# Editing a nanobody against an ABM domain

A proline sits where one of the target's loops runs into a strand, near a helical stretch that mixes charged and nonpolar side chains. The target is an ABM domain-containing protein from an Acidobacteriota bacterium, possibly just one domain of it, and the binder is a nanobody.

Target: MFARNVTFHVKPNQLKEVASKFEKEILPILRKANGFRDQITMSRNSDETVGISLWNNKAELDAYTRDTDPQVVKLLEPFITGTPDVRTYEVSASTSHKYVLAA

Starting nanobody: QVQLVESGGGLVQAGGSLTLSCVASGRTFSLYSMGWFRQAPGKEREFVAAISFSGGRTNYADSVKGRFTISRDDAKNTVYLQMNSLKPEETAVYYCAAGGLLLSDRQQDEVGYWGQGTQVTVSS

The predicted pose of the binder on its target:
């Protein structure tokens, strides 16, 4: 299982609008992507947002990044400042998803 | 599907200028942020420059700031790298890249599509 961690900063006073766009437009796109398992979205202070998506495997995460993520970025671009930081991790432990990996 | 084809590489004297082009074929060029990476012999591939899908944001490696300029023309599905004041250490194969995010030195894994590369040789 792989995690994609995206950290970005939101323009002043736009956190509610970003949260609404995420729930109404971005989450439906993620839920239809092959290999999607979960999305955890967090915010800190008034501007920093972290989105963690979980994927069955690296190949399905890479296909999402290649073919689907551009649509998501386009939806978010008007609300963000600077360049998002993205890091990919292999998941070594999860209390919520551990039972899905046990065959 | 996106295919990327670079051109404009060649031999140039130190202090000279060169313009690289990358033509994208396939669908939805306007959805992609575009960038350039380079790989010198015996070295890892490194980031050079990137431009967002809208063209409103750019990013440059510190070593090329002020000398290189990235631009895009969505009507021609083309991204350009203008390289001025070239140095011999900039001899490398230059690769066009496409991704969703504005590309950077930490985000080679976020590249969805790579070109085949074009050789740039800067003689002293």
């Amino acid at each position: 299982m792989f995690a994609r961690n995206v950290t970005f900063h939101v323009k002043p006073n736009q956190l509610k609008e970003v949260a609404s766009k995420f729930e109404k437009e971005i989450l439906p796109i993620l839920r239809k992507a092959n290999g999607f398992r979960d999305q955890i979205t967090m915010s800190r202070n008034s501007d920093e947002t972290v989105g963690i998506s979980l994927w069955n495997n690296k190949a399905e995460l890479d296909a999402y990044t290649r073919d689907t993520d551009p649509q998501v970025v386009k939806l978010l671009e008007p609300f963000i400042t600077g360049t998002p930081d993205v890091r990919t991790y292999e998941v070594s432990a999860s209390t919520s998803h551990k039972y899905v990996l046990a065959a | 599907q996106v295919q990327l084809v670079e051109s404009g590489g060649g031999l140039v004297q130190a202090g000279g200028s060169l313009t690289l082009s990358c033509v994208a074929s396939g669908r939805t060029f306007s959805l992609y942020s575009m960038g350039w990476f380079r790989q010198a012999p015996g070295k890892e591939r490194e980031f050079v420059a990137a431009i967002s899908f809208s063209g409103g944001r750019t990013n440059y490696a510190d070593s090329v700031k002020g000398r290189f300029t990235i631009s895009r023309d969505d009507a021609k599905n083309t991204v350009y790298l203008q390289m001025n004041s070239l140095k011999p250490e900039e001899t490398a194969v230059y690769y066009c890249a496409a991704g969703g995010l504005l590309l950077s030195d930490r985000q080679q894994d976020e590249v969805g599509y790579w070109g085949q590369g074009t050789q740039v040789t800067v003689s002293s």

The structures here are computed, and every statement about binding is drawn from them, with nothing measured. Residues are numbered sequentially along each chain, without an antibody numbering scheme. Edits are always to the nanobody, in its binding loops CDR1, CDR2 and CDR3. Each candidate is compared with the baseline, the best design so far. The first baseline is the starting nanobody, which has no reliable modelled position on the target.

## Candidate 1

Problem: F53L in CDR2 and E110L in CDR3 replace an aromatic ring and an acid, neither with known contacts. What does leucine do in their place?

Solution: Predicted binding is weaker. The nanobody's placement stays uncertain, so no contact explains the drop, and both edits are discarded.

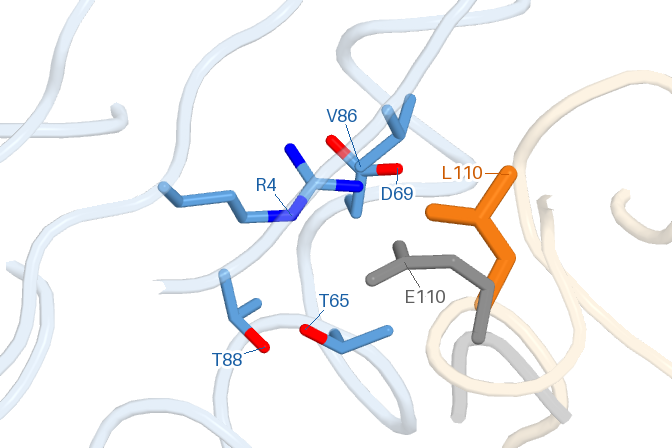
E110L near target R4, D69 and V86, with the old side chain gray, the new one orange and target residues blue. Throughout, dashed lines are the polar contacts of just the one model drawn; the description keeps to bonds found in a majority of the models.

## Candidate 2

Problem: R106Q and E110M remove opposite charges from CDR3, where no partners can yet be assigned. How does this pair fare?

Solution: The result is weaker predicted binding. Again there is no trustworthy interface to inspect, and the baseline stands.

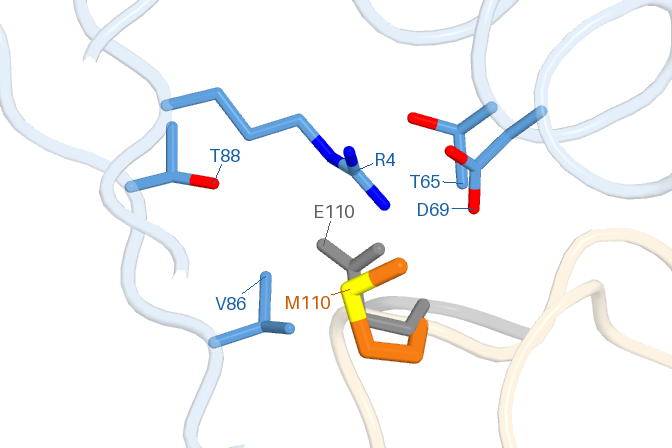
E110M near target R4, D69 and V86.

## Candidate 3

Problem: R57H in CDR2 joins R106S and Y113T in CDR3. Their original contacts are unknown. What follows from shortening all three side chains?

Solution: Binding is predicted to weaken, and the edits are dropped. The complex remains poorly defined, and no single edit can be blamed.

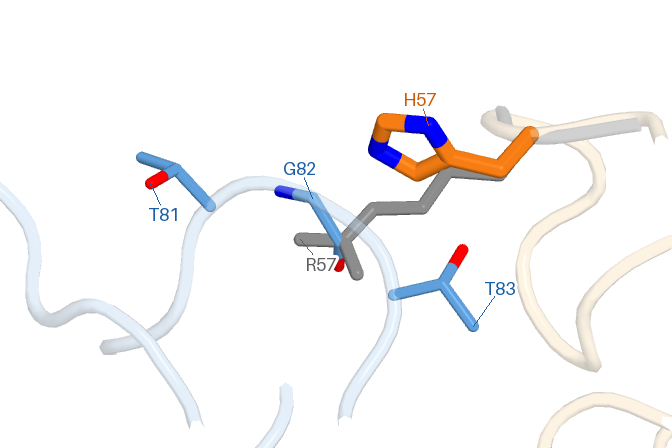
R57H near target T81, G82 and T83, with the old binder laid onto the new pose.

## Candidate 4

Problem: Y32K exchanges a CDR1 tyrosine, with no established partner, for a flexible, positive lysine. Does the exchange matter?

Solution: Predicted binding weakens, so Y32 stays. Without a dependable placement for either design, the cause is unclear.

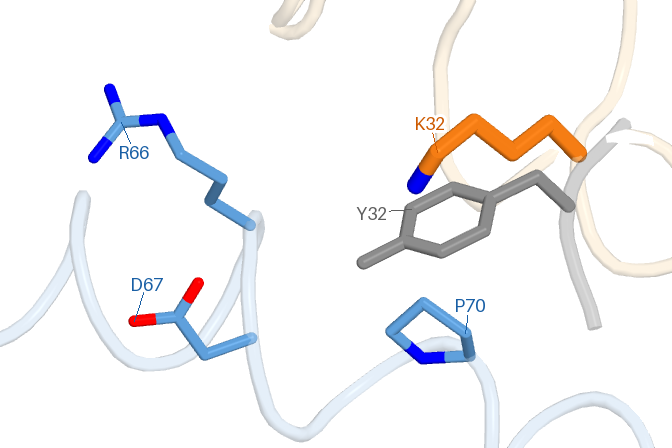
Y32K near target R66, D67 and P70.

## Candidate 5

Problem: F53R puts a long, positive side chain into CDR2, where the phenylalanine has no assignable contacts. What happens?

Solution: Predicted binding is stronger, and this becomes the baseline. The nanobody now has a defined position, with R53 lying against target K74 and E77 and forming a salt bridge to E77. That attraction plausibly helps settle the complex, despite the nearby positive charge of K74.

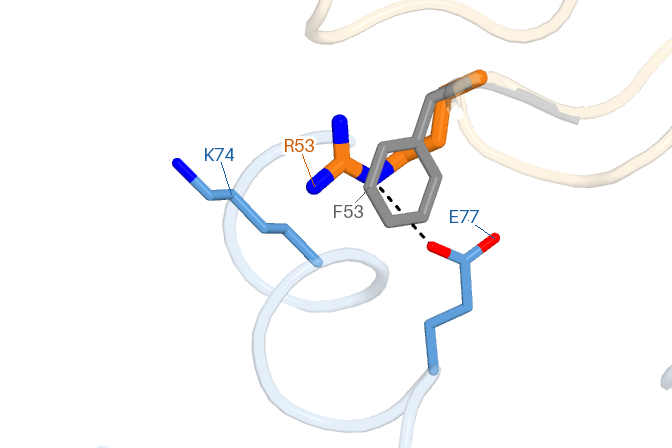
F53R beside target K74 and E77.

## Candidate 6

Problem: L102A trims a CDR3 leucine that only grazes target T83. How much does such a light contact count?

Solution: Predicted binding is weaker, and the placement becomes uncertain again. So slight a contact hardly explains this, though the leucine may also support the shape of its own loop. L102 is retained.

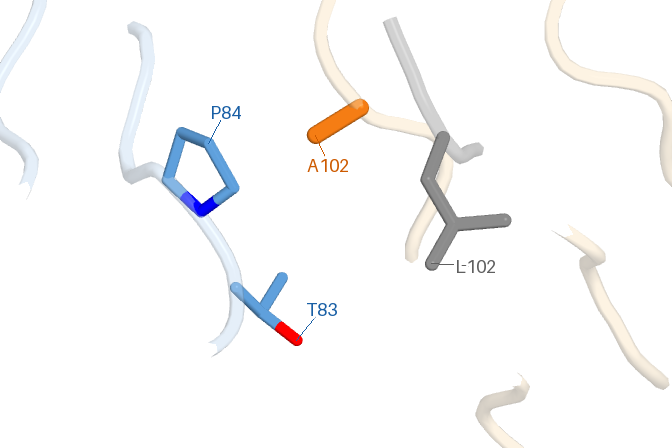
L102A near target T83 and P84.

## Candidate 7

Problem: S52D adds a negative charge to CDR2, at a serine that just brushes target E77. What is the effect?

Solution: Predicted binding is essentially unchanged, and the baseline keeps S52. D52 sits near the like charge of target E77. Meanwhile, binder R53 loses its close approach to target K74, packs against V73 and hydrogen-bonds to the P70 backbone. These changes may offset the repulsion.

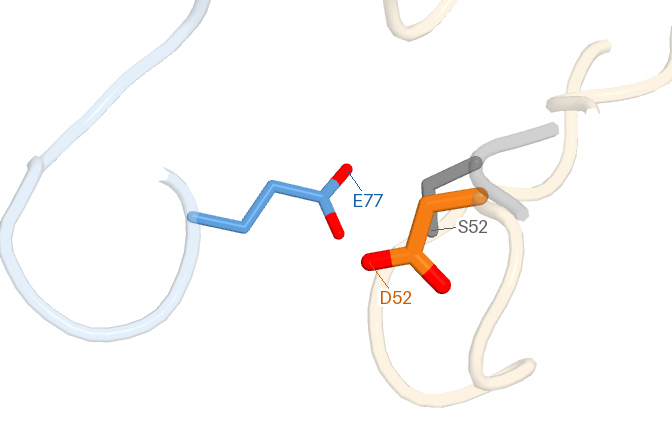
S52D beside target E77.

## Candidate 8

Problem: R57L replaces a CDR2 arginine that hydrogen-bonds to the backbone of target G82. How does a nonpolar side chain compare?

Solution: The edit gives weaker predicted binding and is set aside. The model no longer places the nanobody reliably. Leucine's side chain cannot donate a hydrogen bond, so losing this link to the target loop is a likely cause.

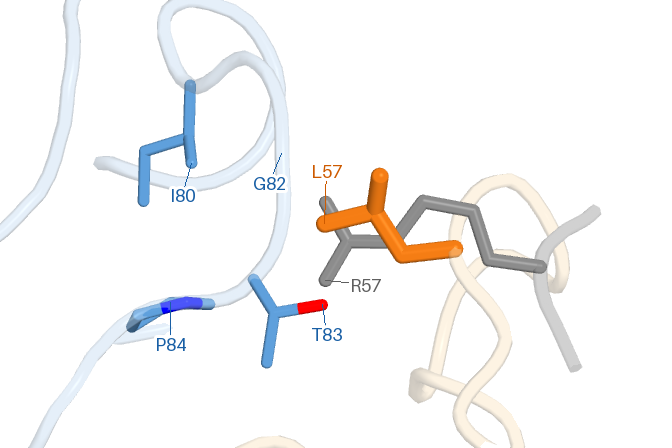
R57L near target I80, G82 and T83.

## Candidate 9

Problem: Y113R changes a CDR3 tyrosine that rests against target R66 and hydrogen-bonds to D67. What does arginine make of these neighbours?

Solution: Predicted binding is much weaker, with no clear binding position left, so Y113 stays. Arginine could in principle pair with target D67, but it removes the aromatic ring and may repel target R66.

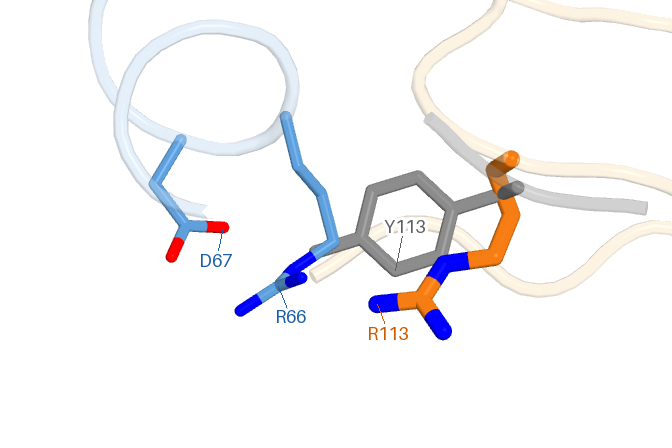
Y113R near target R66 and D67.

## Candidate 10

Problem: L101I moves the branch point of a CDR3 side chain that packs against target V73, P84 and V86. Does shape alone make a difference?

Solution: Stronger predicted binding makes this the baseline. I101 touches the same residues, but its surroundings adjust. Binder R57 gains a hydrogen bond to target T83, binder Q107 trades its bond to the target P84 backbone for one to D85, and binder R53 is no longer close to the charge of target K74. The benefit may come from this reseating.

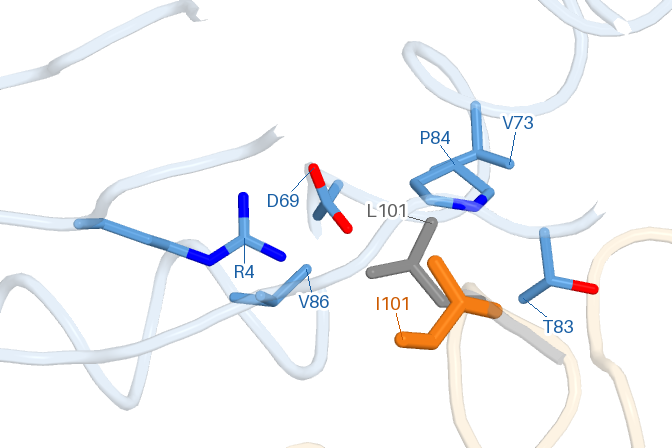
L101I among target V73, P84 and V86.

## Candidate 11

Problem: G100Y, I101F and L102F place consecutive aromatic rings in CDR3. In the baseline, G100 skims target P70 and V73, I101 packs against V73, P84 and V86, and L102 grazes T83. How does the site respond?

Solution: Binding is predicted to be far weaker, and the nanobody loses its defined position. The combined bulk may crowd the interface, or the loop may need glycine's flexibility. The edits are discarded, with their separate effects unknown.

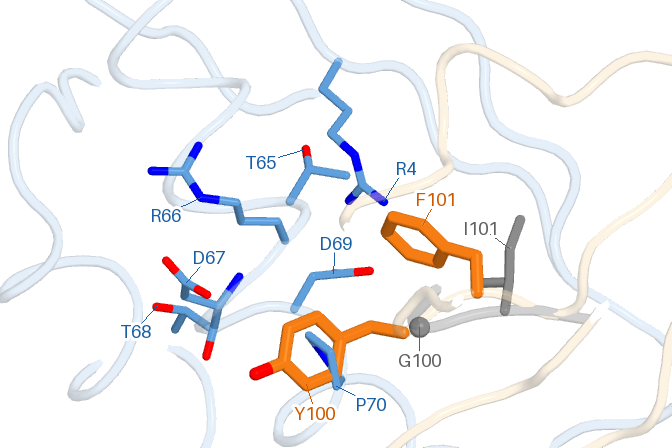
I101F and G100Y near target R66, D69 and P70, with the variant laid onto the earlier design's pose.

## Candidate 12

Problem: R53K in CDR2 comes with R106Y in CDR3. Binder R53 packs against target K74 and E77, forming a salt bridge with the latter, while binder R106 lies near the like charge of target R87. What does replacing both do?

Solution: Much weaker predicted binding leaves the baseline in place. No reliable complex emerges. Lysine keeps the charge but lacks arginine's flat packing surface, and tyrosine may fit poorly at 106. Either edit could be responsible.

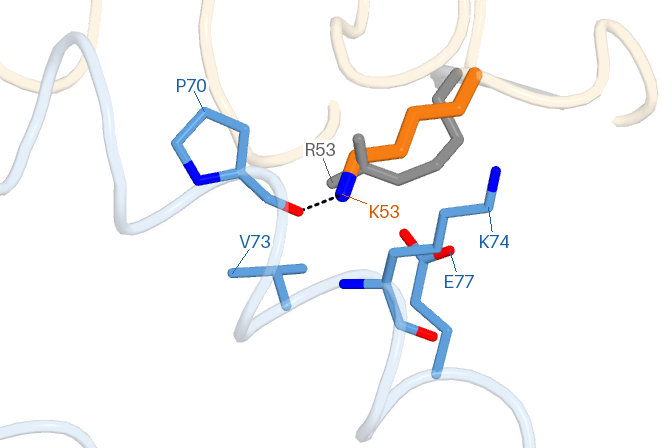
R53K near target V73, K74 and E77.

## Candidate 13

Problem: Q107N and E110N shorten two CDR3 side chains. Q107 hydrogen-bonds to target D85 and the V86 backbone. E110 packs against target V86 and forms a salt bridge with R4, but lies near the negative D69. What is the net effect?

Solution: Predicted binding strengthens, and both edits enter the baseline. N107 hydrogen-bonds to the target P84 backbone and packs against D85 and V86. N110 still touches target V86, shedding both the salt bridge and the repulsion. Binder D109 now packs against target V86 and R87 and bonds to the T88 backbone, while binder R106 escapes the charge of target R87. A closer fit along the strand probably helps, though neither edit can be credited alone.

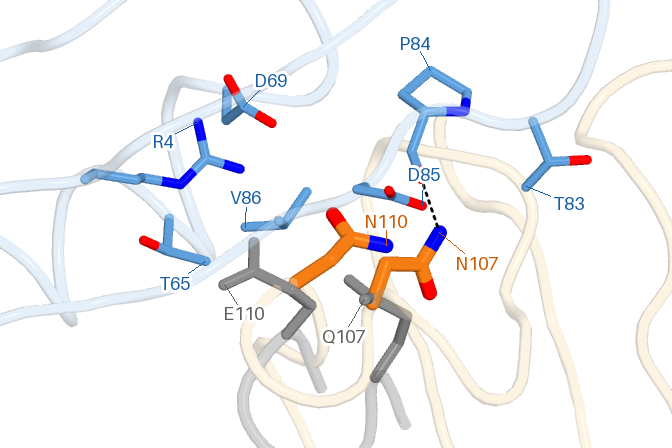
E110N and Q107N near target R4, D69, P84, D85 and V86.

## Candidate 14

Problem: R106S shortens a CDR3 arginine that now packs against target D85 and forms a salt bridge with it. Its backbone also hydrogen-bonds to that of target V86. What does the side chain contribute?

Solution: With serine, predicted binding is weaker, so R106 remains. The backbone bond survives, but the packing and salt bridge disappear, suggesting that arginine's reach and charge matter here.

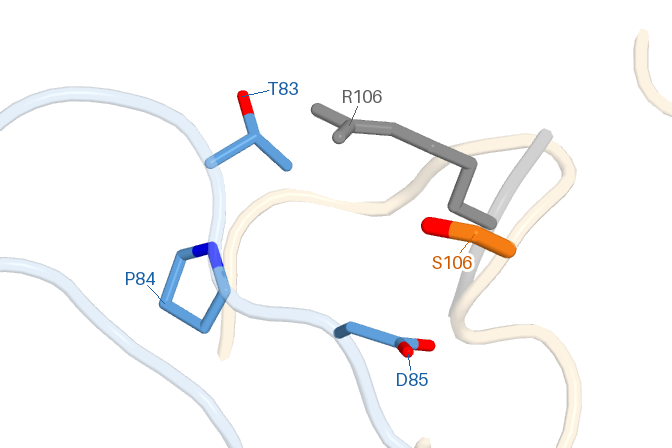
R106S near target P84 and D85.

## Candidate 15

Problem: I101W puts the largest aromatic side chain into CDR3, where isoleucine currently touches target V73 and P84. How does it fit?

Solution: Predicted binding is stronger, giving a new baseline. W101 keeps those partners and also reaches target V6, L76 and I80, probably filling a hydrophobic pocket more completely. The loss in candidate 11 therefore does not reflect a general intolerance of rings at 101.

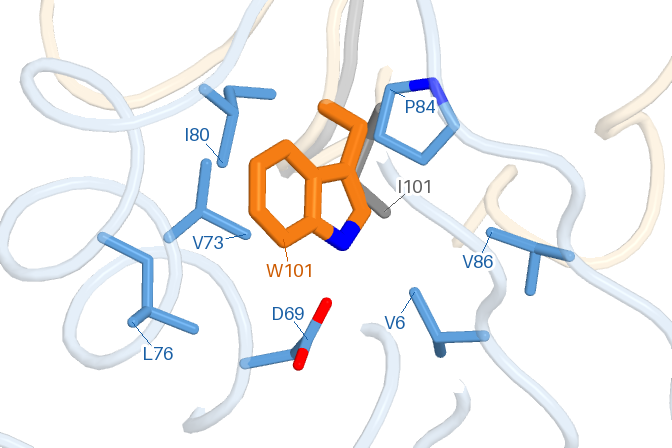
I101W among target V6, V73, L76, I80 and P84.

## Candidate 16

Problem: R53F restores the original CDR2 residue, alongside D109E and N110Q in CDR3. R53 packs against target K74 and forms a salt bridge with E77. D109 contacts target V86, R87 and T88, bonding to the T88 backbone, and N110 touches V86. How does the combination fare?

Solution: The combination has stronger predicted binding and is kept. F53 lies against target K74 and E77, while binder R57 takes over the salt bridge to E77. E109 retains the packing on target R87 and the T88 backbone bond, Q110 still touches target V86, and binder S104 gains a hydrogen bond to target T83. Phenylalanine may suit 53 now that the remodelled CDR3 anchors the complex, but no edit is tested alone.

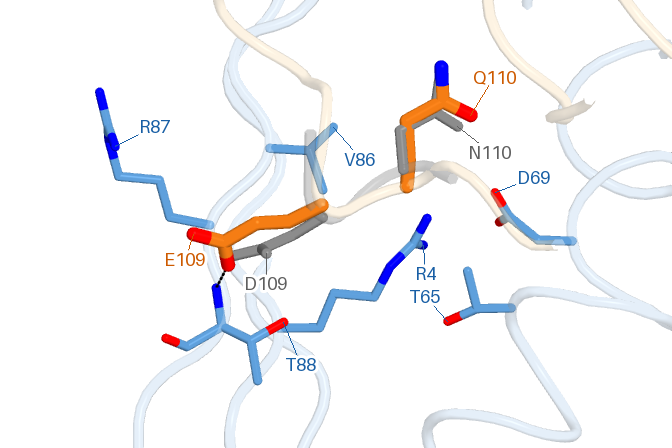
D109E and N110Q near target V86, R87 and T88.

## The resulting design

Candidate 16 is the best overall, with a confidently modelled interface and far stronger predicted binding than the start. Its net edits, all in CDR3, are L101W, Q107N, D109E and E110Q.

Final nanobody: QVQLVESGGGLVQAGGSLTLSCVASGRTFSLYSMGWFRQAPGKEREFVAAISFSGGRTNYADSVKGRFTISRDDAKNTVYLQMNSLKPEETAVYYCAAGGWLLSDRNQEQVGYWGQGTQVTVSS

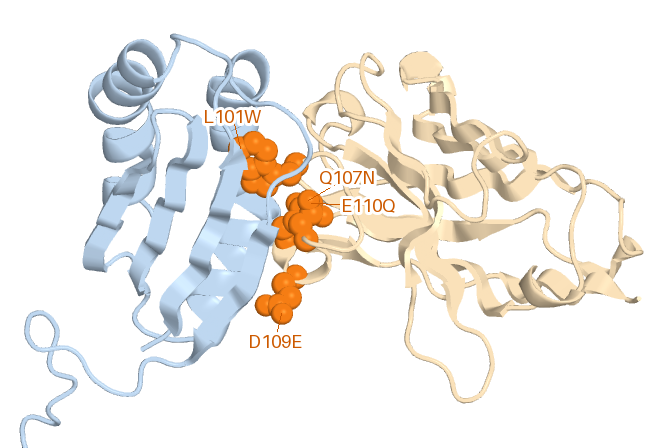
The whole final complex, with the target pale blue, the binder pale orange and side chains that differ from the start as orange spheres.

## What this target wants

The predictions favor a large hydrophobic side chain at binder 101, with tryptophan reaching target V6, V73, L76, I80 and P84.

Along the target strand, they favor arginine at binder 106 to pair with target D85. Neutral amides at binder 107 and 110 pack against target V86, and an acid at binder 109 lies against target R87, although these were adopted only in combinations.

On the helical side, binder Y113 packs against target R66 and hydrogen-bonds to D67. Binder Y32 contacts target R66 and P70, and binder R27, never edited, pairs with target D67. Target E77 has an arginine partner in the favored designs, first binder R53 and finally R57, which also bonds to the target G82 backbone.

The predictions disfavor positive residues in place of binder Y32 or Y113, leucine at 57, shortening L102 or R106, and filling 100 to 102 with rings all at once.